Tuning a nanobody against a DUF1802 family protein

The target is a DUF1802 family protein from Verrucomicrobiota: MAVFFKDWAVICEAIGQGEQDVILRKGGIHEGREGFSFKHEEFYLFPTLFHAQGDMVKAPWDELAPQLARGKAWELGDQVSIKYRCRVLKAETLTDWAEVQSLDSRHIWKEEIIRERFDWAGKGMSEGSIHVAYLKVEVLDEPLELHYEKSMGGCRSWLEMPL

The starting binder is a nanobody, numbered sequentially along its chain and not by an antibody scheme: EVQLAESGGGLVEPGGSLRLSCAASGRGFTILSAGWGRQAPGKQRELVATIDIDGDLSYVDSVKGRFTISRDNAKNTVYLQMNSLKPEDTAVYYCNAFYLDADRKFETSWGQGTQVTVSS

Modelled complex:
């Protein structure tokens, strides 16, 4: 079983090209418990075609994003090229906004997006949290070529499937 | 500006079900994330279910397994299916959204709310 982490195509490219080496994801709404955590130490990056991704990333990646997203979502049978594999060097939950801001040079998201993920419970910045994975990327010698299936869609970050 | 309109609230017996809807309307907007909050009398509003920018669903423990958030992007509508309702679920339920407006600015809006009352 191969493990895939879904992120916007522009984020996958920034990671693959060495311009981003962290993933920042919101925690859950659970009282007194950690939310989402990175349980997989190795995974492929699965690019998603969210049409607004260019509005949410910093220059110059905002100009690349429309070309990657192609203006619409994957359709059944589309060829998805998997080019990058990641290993998690470290994962942690940050609760101090200043520490989160210190990561700005390690990713391409606009601050508003990271702020939304940090303050996901709407309780203010003093009660926010965000999950961080620090990554090492490998560019595959040959891309994996997948044909888009219904099982690859939906509202989830992780896919597991046979190669 | 985006306007959020909730519907589907009402009076229901314990153990019953309700389905809330939140219709977003406006010009040139894109919903990035959405959620349902609730406010009981004398308490602060709390988010109970969200769909984040990445499409991941999250729930507070008190509703997990009983409530299901979903959205229909074609209709710009967010739903909350509430099953096995308890008196503790009595509150005004508010829809919220984080979105790009027509000027490509990030905005957050809350609806006016719909009352849910669970009583025997």

All structures and effects on binding described here are computed, not measured in experiments.

The first round is S58G+Y59R, in the binder's CDR2. Ser58 hydrogen bonds to the target's Lys26 and rests against its Ile29, while Tyr59 only grazes target Ile29 and His30. If you can afford only variants that improve binding, does this one qualify?

It doesn't; predicted binding is about flat, so the starting sequence remains the working design. Gly58 hardly reaches target Lys26, and Arg59 finds no lasting partner. The serine's hydrogen bond seems dispensable here, although one mutation could be masking the other.

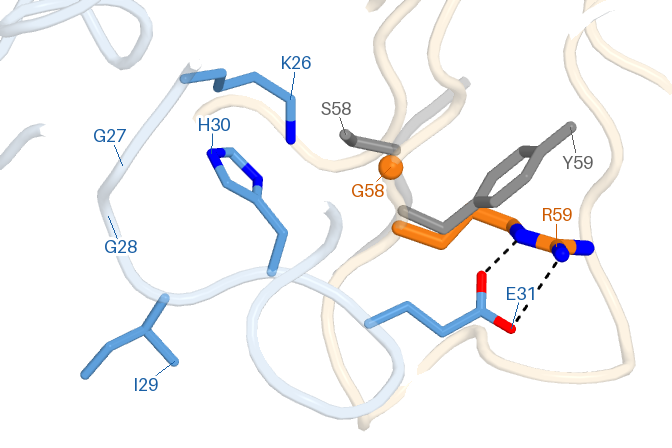
S58G+Y59R is shown near target Lys26, Ile29, His30 and Glu31, with old side chains in gray, new ones in orange and target residues in blue. Each close-up shows one of several predicted models, with close polar atoms joined by dashes; some don't hold up in repeat predictions, and the text doesn't count them.

F29I changes a CDR1 phenylalanine that has no stable contact with the target. Does it strengthen the binder's hold?

Yes, predicted binding strengthens, and F29I joins the working design. The new isoleucine makes no stable contact either, but CDR2 adjusts. Binder Ile51 meets target Cys155, binder Ser58 moves its hydrogen bond from target Lys26 to the backbone of target Ile29, and binder Asp52 leaves that lysine. The effect may be indirect, through the way the loops settle; no direct contact explains it.

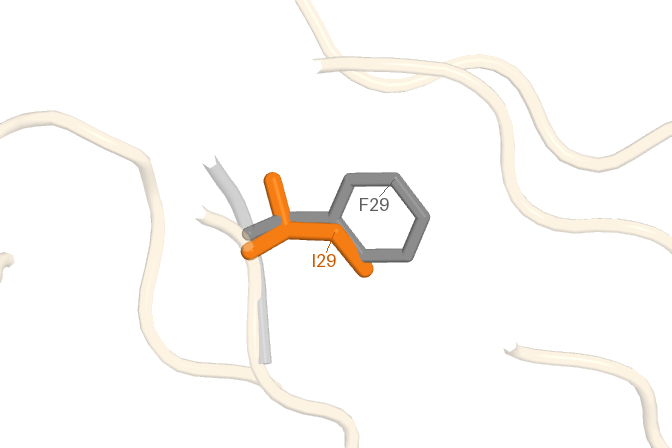
F29I is shown with no target residue close enough to be drawn.

D54N+F106L alters both CDR2 and CDR3. Binder Asp54 forms salt bridges with target Arg25 and Arg117, though it also lies near the negative Asp7. Binder Phe106 nestles against target Met56, Lys110, Glu112 and Ile113. Is this variant a stronger or weaker binder than the working design?

Much weaker, by prediction, and it is dropped. Asn54 still touches target Arg25 but forms no salt bridges, and Leu106 no longer reaches target Lys110 or Ile113. Either the lost charge or the lost breadth of the aromatic ring could be responsible.

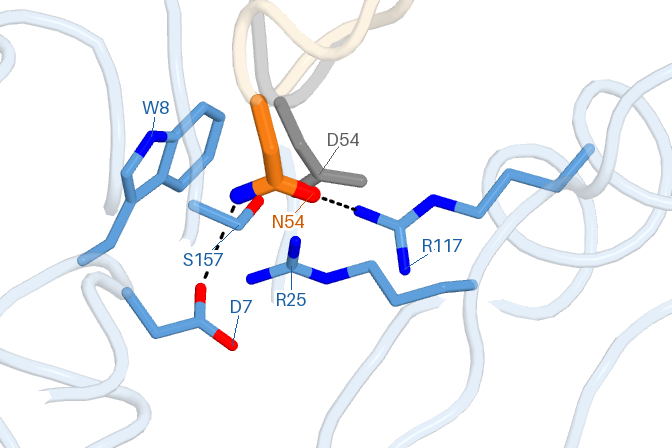
D54N is shown with target Asp7, Trp8, Arg25, Arg117 and Ser157.

S33D replaces a CDR1 serine that hydrogen bonds to the target's Glu116. Does this mutation damage binding?

It does; modelled binding suffers, and the working design is unchanged. Asp33 puts a negative charge beside the target glutamate, and nearby binder Ile51 and Ile53 lose touch with target Cys155 and Ile113, respectively. In these surroundings, trading a hydrogen bond for repulsion is the likely cost.

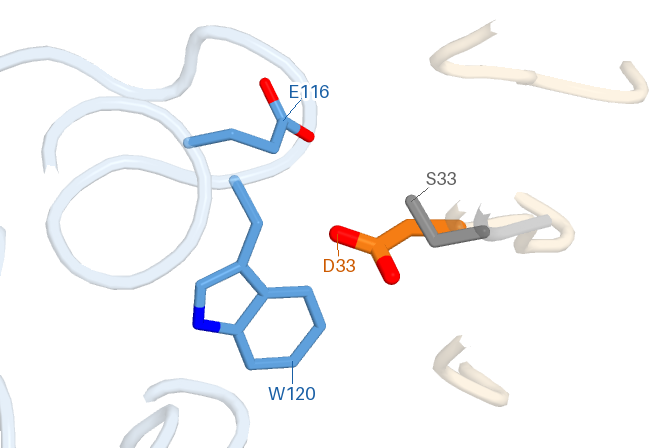
S33D is shown with target Glu116 and Trp120.

G55S adds a small side chain to a CDR2 glycine that just brushes the target's Cys155 and Arg156. Is the binder weaker or stronger with it?

Neither, in the prediction, so glycine stays. Ser55 settles against target Cys155, but binder Ile51 loses that same partner and binder Thr30 parts from target Phe50. Contact appears to be exchanged more than added.

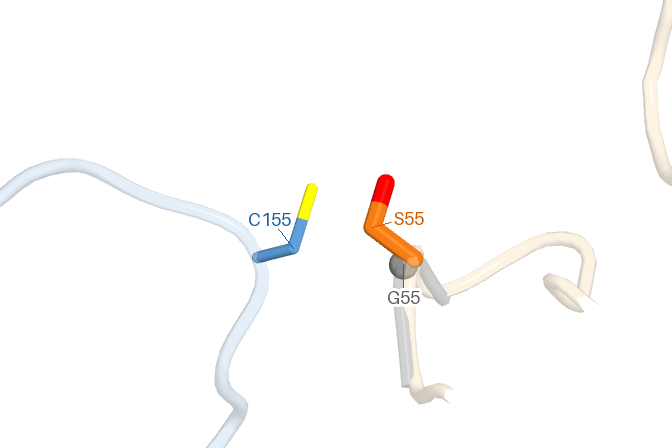
G55S is shown beside target Cys155.

D54N+G55D moves a negative charge one step along CDR2. It leaves Asp54, which pairs with target Arg25 and Arg117, for the place of Gly55, on the fringe of target Cys155 and Arg156. Would you call this beneficial, detrimental or neutral?

Neutral for predicted binding, and the pair is not kept. Asn54 hydrogen bonds to target Asp7, Arg25 and Arg117, while the binder's new Asp55 lies against target Cys155. An amide can both donate and accept hydrogen bonds, which may suit this patch of mixed charge. That casts suspicion on F106L in the third round, though G55D could be compensating here.

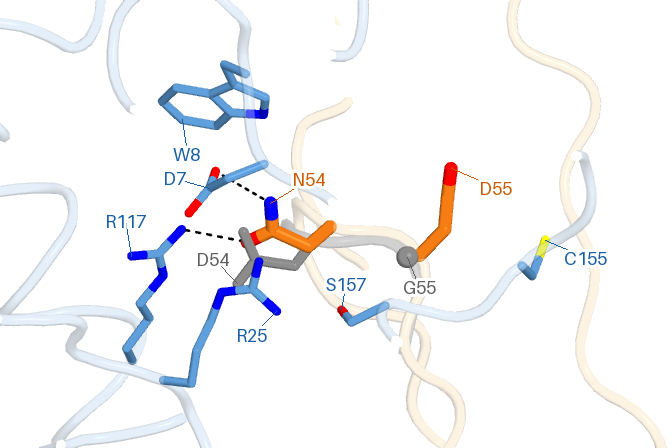
D54N+G55D is shown with target Asp7, Trp8, Arg25, Arg117, Cys155 and Ser157.

In T50R+L100M, the binder's CDR2 residue Thr50 starts out against target Ile29 and Trp120, and its CDR3 residue Leu100 against target Asp55. Does this pair earn a place on a budget reserved for better binders?

It does; predicted binding goes up, and both mutations are carried forward. Arg50 keeps the threonine's partners while adding a salt bridge to target Glu116 and a hydrogen bond to the backbone of target Trp120. Met100 touches what the leucine did. The binder also shifts on the target: its Asp52 now pairs with target Lys26, and its Thr30 and Leu32 leave target Phe50. Arginine's long stem and charged tip plausibly suit a site that is part hydrophobic and part acidic, but the round does not separate the two mutations.

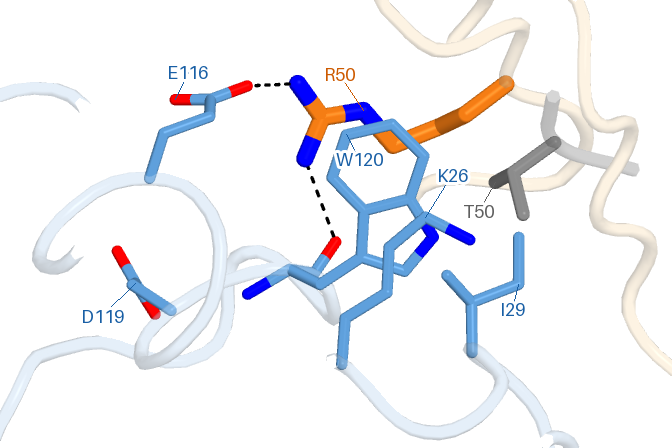
T50R is shown with target Lys26, Ile29, Glu116, Asp119 and Trp120.

R50T+F106L restores threonine where binder Arg50 engages target Ile29, Glu116 and Trp120. It also replaces the Phe106 ring, which spans target Met56, Lys110, Glu112 and Ile113. Does this tighten the binder's grip?

No, computed binding gets far weaker, and both mutations are discarded. Thr50 keeps the nonpolar contacts but lacks the salt bridge and backbone hydrogen bond, and binder Asp52 and Asp56 lose their salt bridges to target Lys26. Leu106 again falls short of target Lys110 and Ile113. Losses at both sites may contribute.

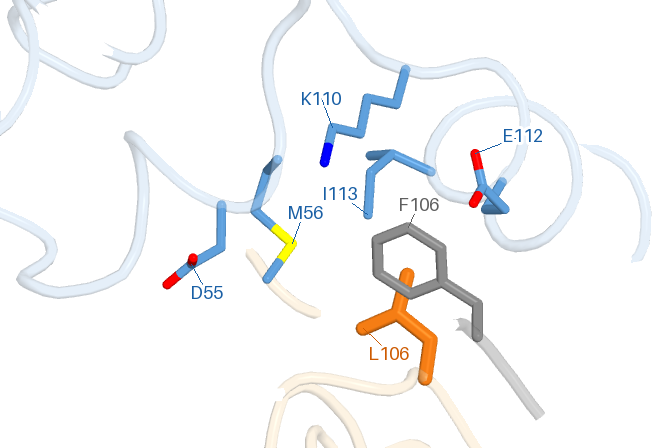
F106L is shown with target Asp55, Met56, Lys110, Glu112 and Ile113.

T30L+S33D lies within CDR1. Binder Thr30 now has no lasting target contact, while Ser33 hydrogen bonds to target Glu116 and leans on target Trp120. Is this variant stronger or weaker than the working design?

Stronger, by prediction, and both mutations are kept. Leu30 only skims target Phe50, His51 and Ala52. Asp33 stays against target Trp120 and faces the like charge of Glu116, and binder Met100 gains contact with target Met56.

S33D alone was unfavorable earlier, so context seems to matter. The binder's Arg50, absent then, may soften the repulsion, or T30L may outweigh a continuing penalty. The contacts do not settle which.

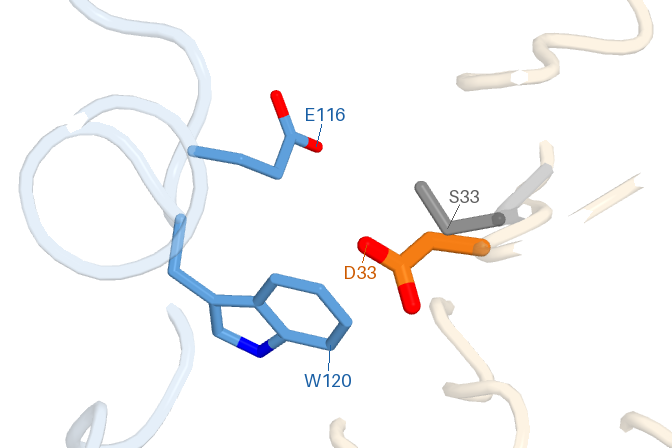
S33D is shown next to target Glu116 and Trp120.

G55L puts a bulky hydrophobic side chain in CDR2, where Gly55 currently has no regular partner on the target. Does it harm binding?

It doesn't; predicted binding is stable, but with no gain the mutation is left out. Leu55 lies against target Cys155, and binder Asp56 picks up a salt bridge to target Arg25. Serine, aspartate and leucine have all reached this cysteine without a clear benefit, suggesting that touching it is worth little.

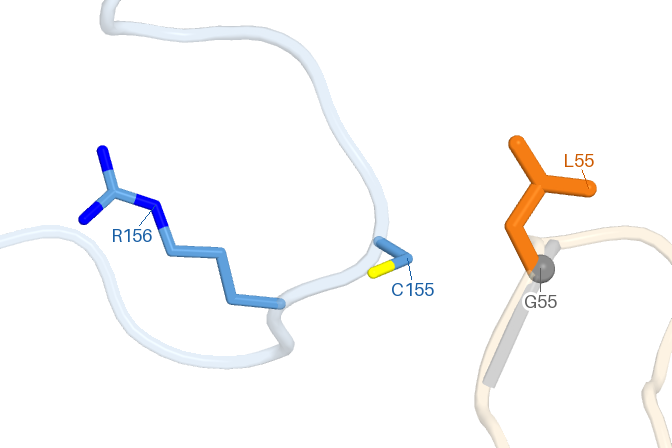
G55L is shown with target Cys155 and Arg156.

D33V+D54Y replaces two acidic residues of the binder. Asp33 sits against target Trp120 and near Glu116, and Asp54 now hydrogen bonds to target Trp8. Weaker or stronger?

Far weaker in the model, so both aspartates stay. Val33 touches target Glu116 and Trp120, and Tyr54 both hydrogen bonds to target Trp8 and lies against it. These local contacts look reasonable and do not explain the drop. Elsewhere, however, binder Arg50 and Ser58 lose target Ile29, and Ser58 loses its hydrogen bond to target Trp120. The pair may unsettle the way CDR2 sits.

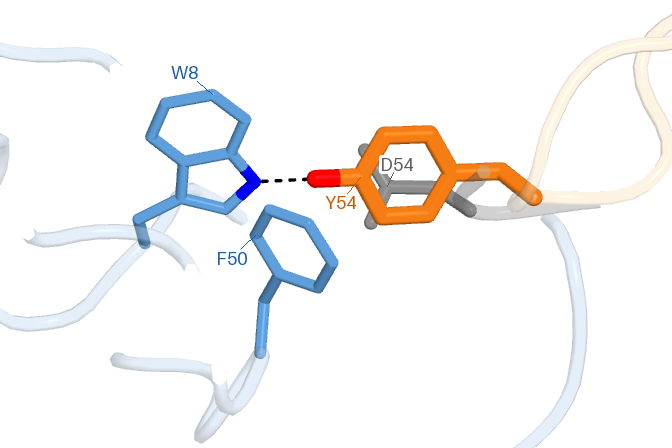
D54Y is shown with target Trp8 and Phe50.

R50Y+S58D changes two CDR2 residues that each touch target Ile29 and Trp120 and hydrogen bond to that tryptophan. Arg50 also pairs with target Glu116. Which label fits: beneficial, detrimental or neutral?

Detrimental to predicted binding, and the working design stands. Tyr50 rests against target Lys26 and Trp120 but cannot form the salt bridge. Asp58 stays on target Ile29 and bonds to its backbone, while giving up Trp120. Removing a positive charge and adding a negative one to an already acidic loop may be the problem, though neither mutation is tested alone.

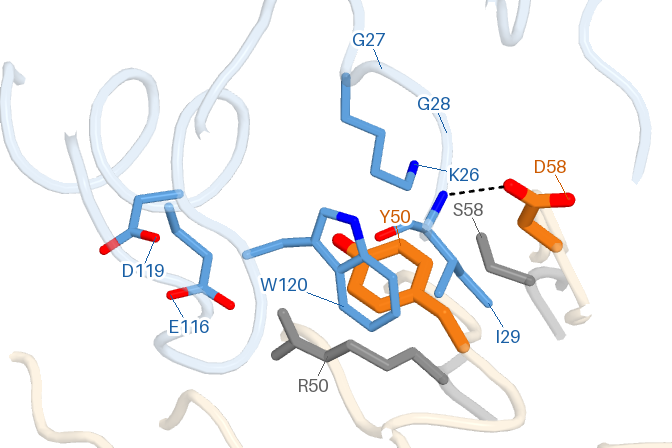
R50Y+S58D is shown with target Lys26, Ile29, Glu116, Asp119 and Trp120.

F98L changes a CDR3 phenylalanine that lies across Ile113 and Glu116 on a target helix. If only improved binders are worth paying for, does this one qualify?

It doesn't; predicted binding falls sharply, and Phe98 is retained. Leu98 still touches target Glu116 but no longer Ile113. Because this mutation comes alone, the loss can be assigned to it. The ring probably covers the hydrophobic isoleucine in a way the smaller leucine cannot.

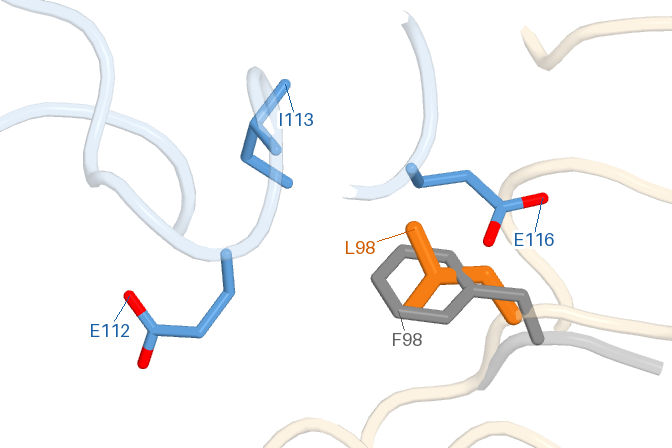
F98L is shown with target Glu112, Ile113 and Glu116.

R50I+M100K takes a positive charge out of CDR2 and puts one into CDR3. Binder Arg50 contacts target Ile29, Glu116 and Trp120, and binder Met100 rests on target Asp55 and Met56. Does the exchange strengthen the binder's hold?

No, binding is predicted to be much weaker, and neither mutation is adopted. Lys100 keeps the methionine's contacts and adds a salt bridge to target Asp55. Ile50 touches target Ile29 and Trp120 but lacks the arginine's polar bonds, and target Lys26 trades its salt bridges with binder Asp52 and Asp56 for one with Asp33. Every variant that removes Arg50 has fared worse, which points to the arginine, although each carries a second mutation.

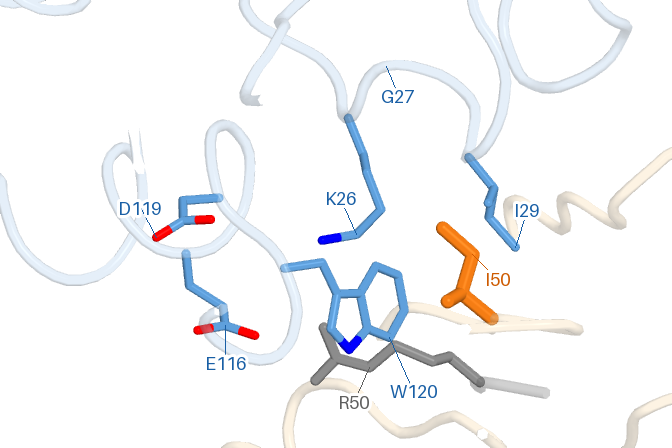
R50I is shown with target Lys26, Ile29, Glu116, Asp119 and Trp120.

D54F+F106I replaces binder Asp54, which hydrogen bonds to target Trp8, and binder Phe106, which covers target Met56, Lys110, Glu112 and Ile113. Is the result stronger or weaker than the working design?

Far weaker, as computed, and it is set aside. Phe54 lies against target Trp8 and Phe50 without the hydrogen bond, and binder Asp56 loses its salt bridge to target Lys26. Ile106 keeps target Glu112 and Ile113 but misses Met56 and Lys110. Like leucine, it seems too small to span this patch, though D54F may share the blame.

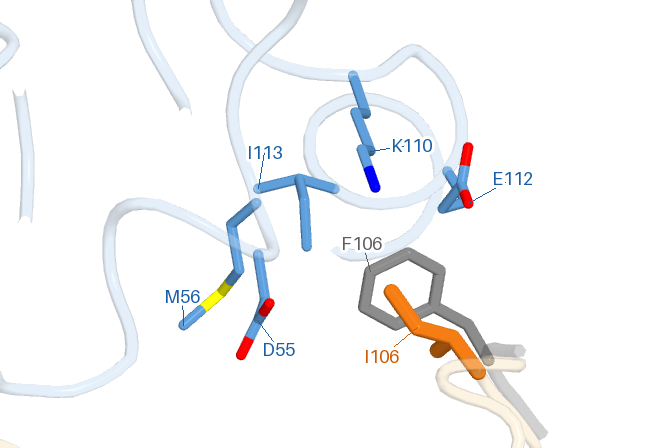
F106I is shown with target Asp55, Met56, Lys110, Glu112 and Ile113.

The best design overall is the one from the ninth round, carrying F29I+T30L+S33D+T50R+L100M. It is predicted to bind far better than the starting nanobody, and its interface is modelled with confidence. Its sequence is: EVQLAESGGGLVEPGGSLRLSCAASGRGILILDAGWGRQAPGKQRELVARIDIDGDLSYVDSVKGRFTISRDNAKNTVYLQMNSLKPEDTAVYYCNAFYMDADRKFETSWGQGTQVTVSS

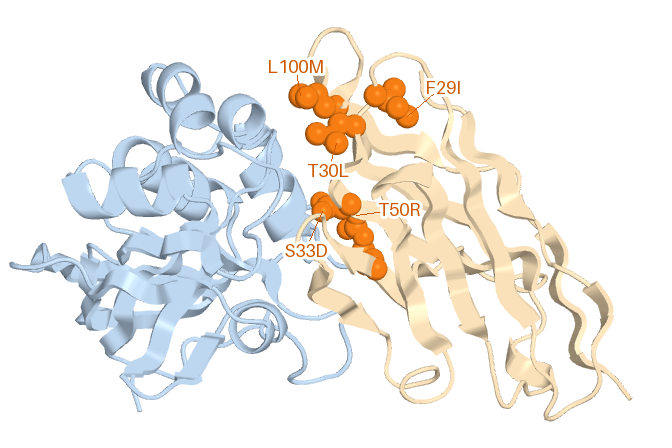
The whole final complex is shown with the target in pale blue, the binder in pale orange and the side chains that differ from the start as orange spheres.

Against this target, the predictions favor aromatic rings at binder positions 98 and 106, covering target Ile113 and its neighbors. The evidence is direct for Phe98 and comes from paired mutations for Phe106. At binder position 50 they favor arginine, which can lie along target Ile29 and Trp120 while pairing with Glu116. Around it, the best design has Asp52 and Asp56 facing target Lys26, Ser58 bonding to target Trp120, and a small polar residue at position 54 near target Trp8. Its Met100 and Arg104 both meet target Asp55, the arginine through a salt bridge.

The predictions disfavor aliphatic replacements for either ring, variants without Arg50, and the tested pairs that put a large aromatic at binder position 54. They offer no clear reward for building out position 55 toward target Cys155. In CDR1 they favor isoleucine at position 29 even without a target contact, while aspartate at position 33 is supported only in the company of the binder's Leu30 and Arg50.